The target is the bacterial RNA-binding protein KhpA: MNTFLEYIVKNLVDNADAVKVDLIESDSGSLIEIRVAKEDIAKVIGREGRMIKALRLIMGTVAAKLSKKVRVEIIQ

The starting antibody Fv, numbered sequentially along VH and along VL, is: VH: QVQLVQSGAEVKKPGASVKVSCKAFGYTFTDFIMHWVRQAPGQGLEWVGWIIPHNGATRYAQKFQGRVTMTRDTSISTAYMELSRLRSDDTAVYYCARLGGSYYPGFDSWGQGTMVTVSS VL: DIQMTQSPSSVSASVGDRVTIACQASQYAWFFVNWYQQRPGKAPQLLIYKASNLQSGVPSRFSGSGSGTDFTLTINSLQPEDFATYYCQQGDILSSTFGGGTKLEIK

Co-folded model of the target and the binder:
Amino acid sequence: MNTFLEYIVKNLVDNADAVKVDLIESDSGSLIEIRVAKEDIAKVIGREGRMIKALRLIMGTVAAKLSKKVRVEIIQ
Amino acid sequence: QVQLVQSGAEVKKPGASVKVSCKAFGYTFTDFIMHWVRQAPGQGLEWVGWIIPHNGATRYAQKFQGRVTMTRDTSISTAYMELSRLRSDDTAVYYCARLGGSYYPGFDSWGQGTMVTVSS
Amino acid sequence: DIQMTQSPSSVSASVGDRVTIACQASQYAWFFVNWYQQRPGKAPQLLIYKASNLQSGVPSRFSGSGSGTDFTLTINSLQPEDFATYYCQQGDILSSTFGGGTKLEIK
Repeated sequence: MNTFLEYIVKNLVDNADAVKVDLIESDSGSLIEIRVAKEDIAKVIGREGRMIKALRLIMGTVAAKLSKKVRVEIIQ
Repeated sequence: QVQLVQSGAEVKKPGASVKVSCKAFGYTFTDFIMHWVRQAPGQGLEWVGWIIPHNGATRYAQKFQGRVTMTRDTSISTAYMELSRLRSDDTAVYYCARLGGSYYPGFDSWGQGTMVTVSS
Repeated sequence: DIQMTQSPSSVSASVGDRVTIACQASQYAWFFVNWYQQRPGKAPQLLIYKASNLQSGVPSRFSGSGSGTDFTLTINSLQPEDFATYYCQQGDILSSTFGGGTKLEIK
């Protein structure tokens, strides 16, 4: 899951080398943490939050196929 | 010594605008997202929105969309919140609050608050 | 948006008591819940972040627990300076929501 999302995020930002996408598994589900350069945070959020909502929907759909919950967060 | 210092109290009439400032000290202003939170007298806390000082990107709570504008001046480490078309129910203390570091999803430093009173 | 329902709205207690304050999220929040203390006339101060992590400088008598939808703040051995209003808060990069607050009063 995180490798796929990392690829997408690297293509959304100006500083691809600063992108880190970490997957944290727990009993309550999966947490995916997105770290980008500060100048790129708004690009991953997108206008009116459209980009991060789309990423969450995609990853939620992928996780549901695996019978898992996922939360996707942008970490500053 | 992280510190956020806000502008002084304001009294406004309905329909006017107010602009509150928040000056940051003791940290790199452009490294941390700045939030704005308000509190009506005797009431709880209500999120207004945030600004990324590095590039000026903003996000506002739906309730304030179209009436609030958040800006900053990085040369003086200052964030601003402007609320227009004021109503009596906008009477509140307005706080700026810094979102904590990479592992702090909470607001780890708050300004002293700015009382905005809207009355006829 | 996730709504945070906080209870009780007020509590009266004595110095030395153990006090527990509850917060319930309307949707699954994982551990993204924070707790703040607000003394009268003062700005809120962060006590607990990510459900159970103590903010630097906060006394160890404060603790937080929970994940998912049910969260608690516990004060062991209440001190005079703990009489304040307490708020839970949930949020992500898109929005933030506070509970209604719990006023802790001295008996």

All structures and binding outcomes here come from prediction rather than experiment.

Predicted binding strength for the VH Arg59Tyr + Gly100Gln variant is far lower than for the starting design, which is the initial reference. VH Arg59 lies near the like charge of target Lys53, and the VH Gly100 backbone hydrogen bonds to target Gln76. The variant has no reliable bound structure, so contacts cannot explain the loss.

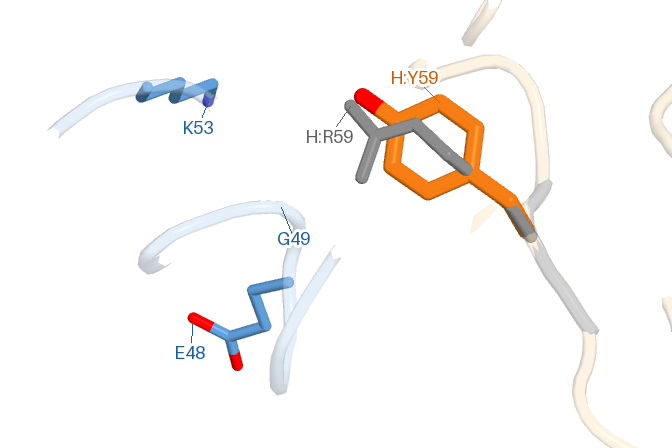
VH Arg59Tyr is overlaid on the reference pose near target Glu48, Gly49 and Lys53, with the old side chain gray, the new one orange and target residues blue. Each close-up shows one of several predicted models, with close polar atoms joined by dashes; only those that persist from model to model count as bonds in the text.

The VL Asp92Asn + Leu94Gln variant, built from the reference, is modelled as a much weaker binder. In CDR-L3, Asp92 forms a salt bridge with target Arg56, while Leu94 rests against target Ile52 and Lys53. Losing either the charge or the nonpolar surface could be responsible, but the variant cannot be placed with confidence.

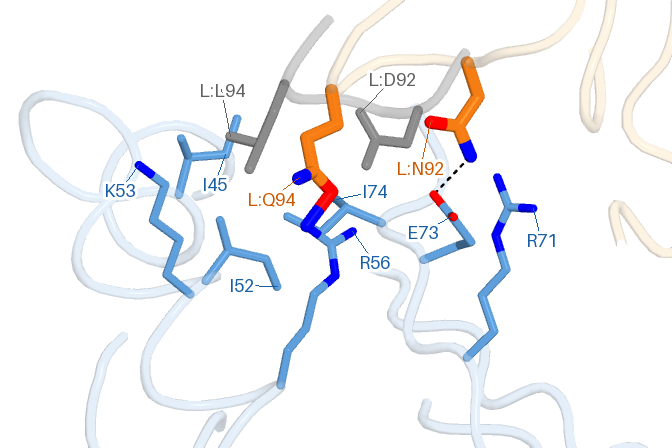
VL Asp92Asn + Leu94Gln is shown with target Ile52, Lys53, Arg56 and Glu73.

VL Phe32Asn + Lys50Val probably brings a large loss in computed affinity. VL Phe32 lies against target Leu31 and Arg71, whereas VL Lys50 has no consistent partner. Removing the aromatic ring is a plausible cause, although the swaps are not separated and the new pose is uncertain.

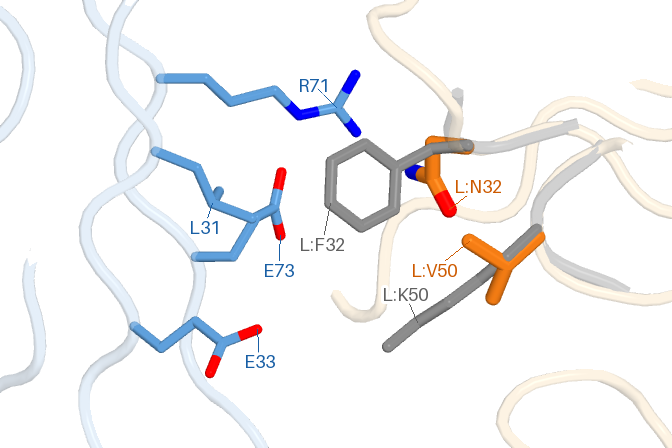
VL Phe32Asn + Lys50Val is overlaid on the reference pose with target Leu31, Glu33, Arg71 and Glu73.

For VH Phe32Tyr + VL Trp30Phe, predicted binding seems level with the reference. Either ring at VH 32 only grazes target Gln76. VL Phe30 keeps the tryptophan's contacts with target Lys69, Val70 and Arg71 and adds Gly29 and Ser30, suggesting that these aromatic exchanges are tolerated together. The starting design remains the reference.

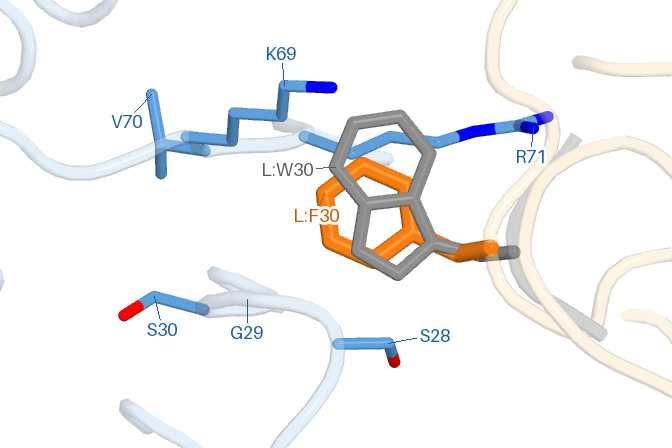
VL Trp30Phe is shown with target Gly29, Ser30, Lys69, Val70 and Arg71.

Built from the reference, VH Phe32Tyr + Pro105Tyr is predicted to be a much stronger binder. VH Tyr32 now hydrogen bonds to target Lys38. Where VH Pro105 makes no lasting contact, the tyrosine packs against target strand residues Glu73 and Ile74, hydrogen bonding to Glu73 and the Ile74 backbone. Both swaps add a hydroxyl, and either may contribute.

The pose also shifts: VH Ile52 moves from target Ile41 to Ala42 and Ile45, VL Trp30 reaches target Ser26, and VH His54 leaves target Lys38. This variant becomes the reference.

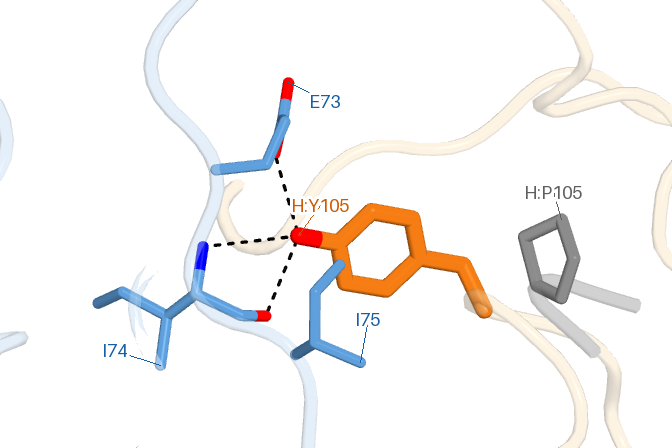
VH Pro105Tyr is shown with target Glu73, Ile74 and Ile75.

The prediction for VL Phe32Trp + Asp92Ser is a large loss in affinity. VL Trp32 retains the phenylalanine's packing with target Leu31, Arg71 and Glu73 but loses Ile75. The short, neutral VL Ser92 gives up the salt bridge to target Arg56. Either a poorer ring fit or the missing charge could account for the result.

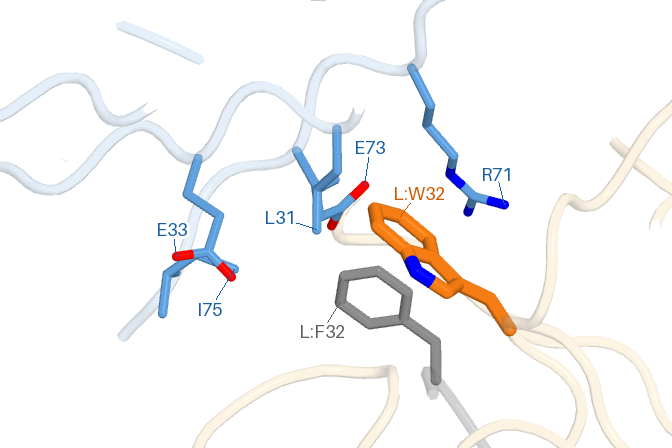
VL Phe32Trp is shown with target Leu31, Arg71, Glu73 and Ile75.

Computed binding strength for VH Ser102Asn is higher than for the reference. The serine only brushes target Gln76, whereas the asparagine forms a backbone-to-backbone hydrogen bond with it, and VH Asn55 gains contact with target Ala42. Because the new bond uses the main chain, the side chain may act indirectly through the shape of CDR-H3. The swap is carried into the reference.

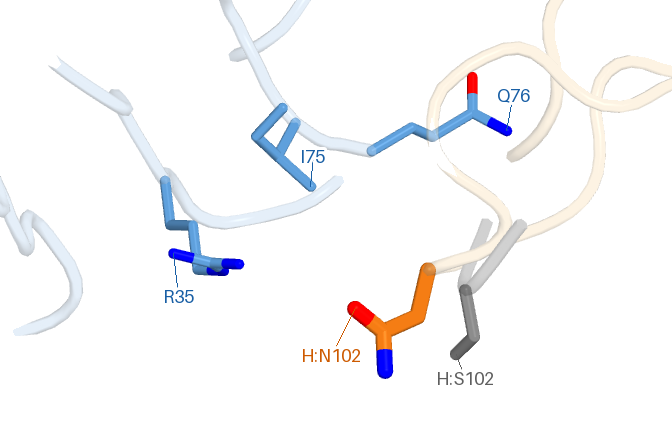
VH Ser102Asn is shown with target Arg35, Ile75 and Gln76.

VH Tyr104Leu, made from this updated reference, is modelled as a far weaker binder. The tyrosine lies against target Glu33 and Ile75 and hydrogen bonds to Arg35, while leucine keeps only the Ile75 contact. A purely nonpolar side chain appears insufficient for this partly charged strand surface.

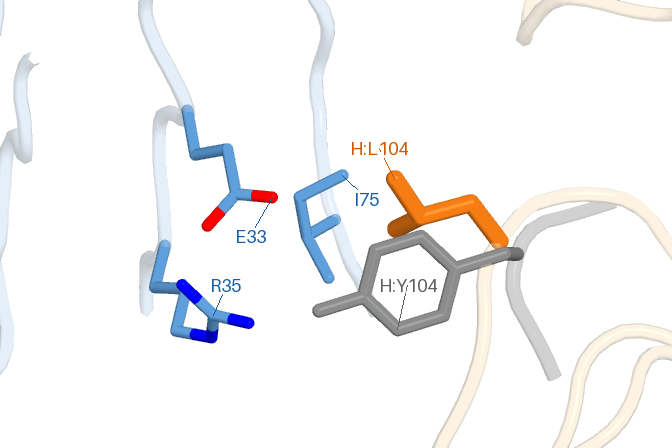
VH Tyr104Leu is shown with target Glu33, Arg35 and Ile75.

VL Ile93Arg is expected to cause a steep drop in affinity. The isoleucine nestles among target Ile45, Ile52 and Ile74, and its backbone hydrogen bonds to target Glu73. No dependable pose emerges for arginine, but a long, charged side chain is presumably ill suited to this hydrophobic cluster.

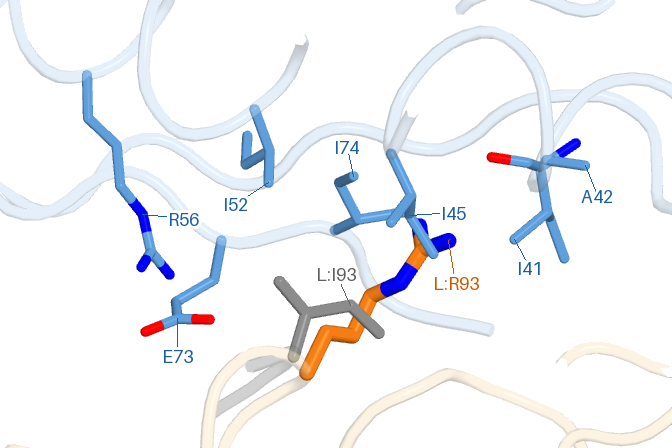
VL Ile93Arg is overlaid on the reference pose with target Ile45, Ile52, Glu73 and Ile74.

Predicted binding for VH Asn55Met + VL Gly91Trp falls far below the reference. VH Asn55 touches target Ala42, and the VL Gly91 backbone hydrogen bonds to target Arg71. A bulky ring in place of glycine may obstruct that close approach, though the variant's placement is unresolved and the methionine could also contribute.

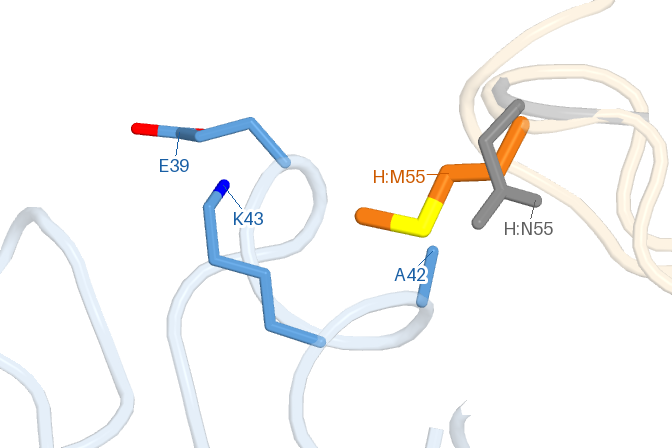
VH Asn55Met is overlaid on the reference pose with target Glu39, Ala42 and Lys43.

Introduced alone into the reference, VL Trp30Phe gives a weaker predicted binder. Here the tryptophan spans target Ile24, Ser26, Gly29, Ser30 and Leu31. Phenylalanine trades the first two for target Ser28 and Arg71. The swap appears harmless in its earlier pairing, so the larger ring may matter more in the shifted pose.

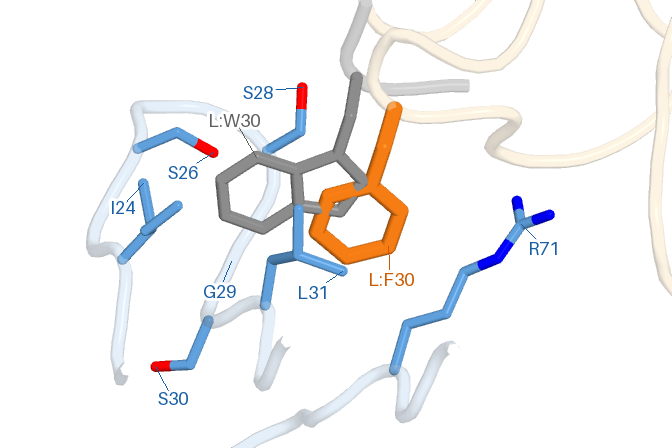
VL Trp30Phe is shown with target Ile24, Ser26, Ser28, Leu31 and Arg71.

VH Tyr104Gln probably means a loss in modelled affinity. Glutamine holds none of the tyrosine's contacts with target Glu33, Arg35 and Ile75, and neighbouring VH Tyr105 loses its hydrogen bonds to target Glu73 and Ile74. The ring may therefore help position its neighbour. The contacts do not explain why glutamine costs less than leucine.

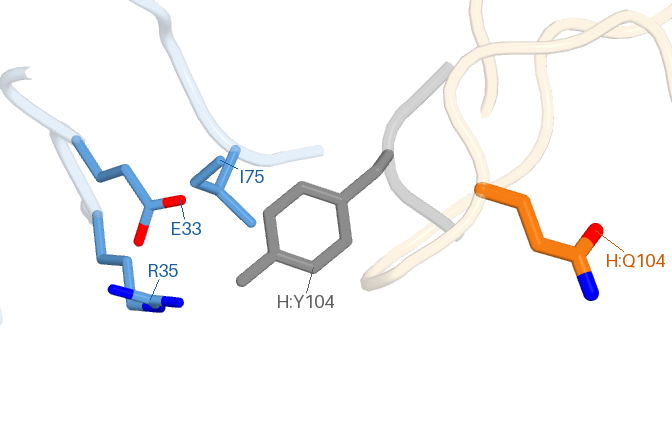
VH Tyr104Gln is shown with target Glu33, Arg35 and Ile75.

Computed binding strength for VH Asn55Leu + Tyr105Phe is much lower than for the reference. The Fv adopts a different pose: VH 55 leaves target Ala42 for Val62 and Leu66, and VH 105 leaves target Glu73 and Ile74 for Ile8, Asn11 and Leu12. Both swaps remove polar groups that may help specify the original site.

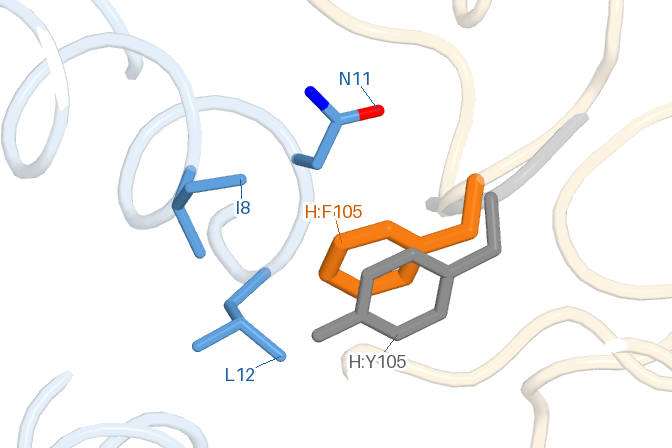
VH Tyr105Phe is shown with target Ile8, Asn11 and Leu12, with the reference overlaid on the new pose.

The VH Asn55Glu + Tyr105Ser variant, from the same reference, is predicted to bind far more weakly. VH Glu55 only skims target Ala42 and brings a negative charge near target Glu39. VH Ser105 loses the hold on target Glu73 and Ile74, and VH Tyr104 no longer bonds to target Arg35. This pair alone cannot apportion the loss.

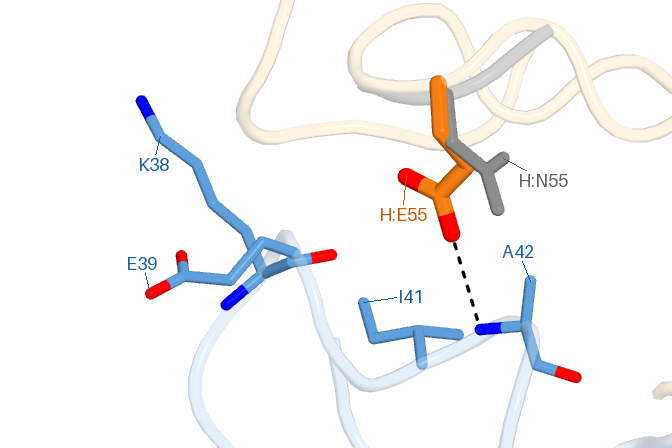
VH Asn55Glu is shown with target Lys38, Glu39, Ile41 and Ala42, with the reference overlaid on the new pose.

For VH Tyr105Ser alone, the expected result is a large loss in affinity. Serine seems too short to replace the tyrosine against target Glu73 and Ile74, and VH Ile52 slips from target Ala42 and Ile45 back to Ile41. This single swap supports a central role for VH Tyr105.

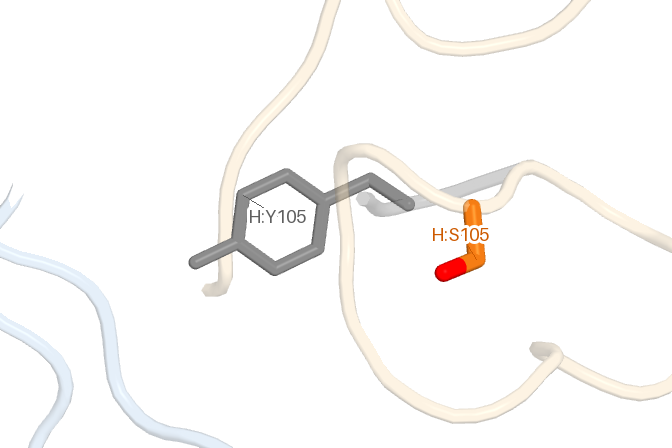
VH Tyr105Ser is shown with the reference overlaid on the new pose and no target residue near enough to draw.

The best design overall carries VH Phe32Tyr + Ser102Asn + Pro105Tyr and is predicted to bind far more strongly than the start, with a confidently modelled interface: VH: QVQLVQSGAEVKKPGASVKVSCKAFGYTFTDYIMHWVRQAPGQGLEWVGWIIPHNGATRYAQKFQGRVTMTRDTSISTAYMELSRLRSDDTAVYYCARLGGNYYYGFDSWGQGTMVTVSS VL: DIQMTQSPSSVSASVGDRVTIACQASQYAWFFVNWYQQRPGKAPQLLIYKASNLQSGVPSRFSGSGSGTDFTLTINSLQPEDFATYYCQQGDILSSTFGGGTKLEIK

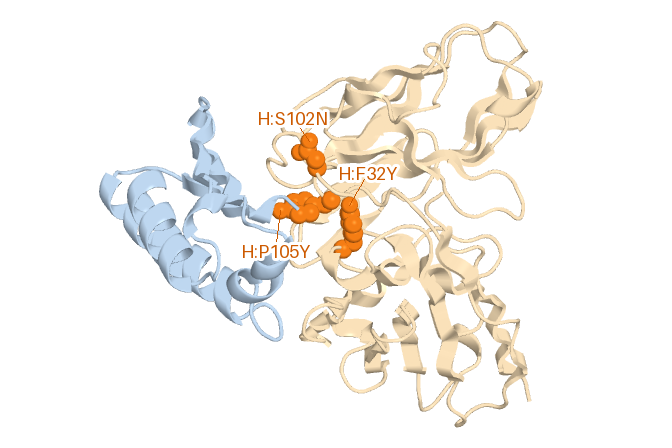
The final complex is shown with KhpA pale blue, the Fv pale orange and the side chains from VH Phe32Tyr + Ser102Asn + Pro105Tyr as orange spheres.

Against KhpA, the predictions favor CDR-H3 side chains that combine ring packing with hydrogen bonding: VH Tyr104 for target Glu33, Arg35 and Ile75, and VH Tyr105 for target Glu73 and Ile74. They also favor VH Asn102 beside target Gln76, hydrophobic VL Ile93 among the target's isoleucines, and the broad ring of VL Trp30 reaching target Ile24 and Ser26. Evidence for keeping VH Tyr32 and Asn55 and VL Phe32, Gly91, Asp92 and Leu94 is less direct, because it comes only from paired swaps. The changes most clearly disfavored are replacing either of those CDR-H3 tyrosines with a nonaromatic residue, placing a long, charged side chain at VL 93 and, to a lesser degree, shrinking the ring at VL 30 in the final pose.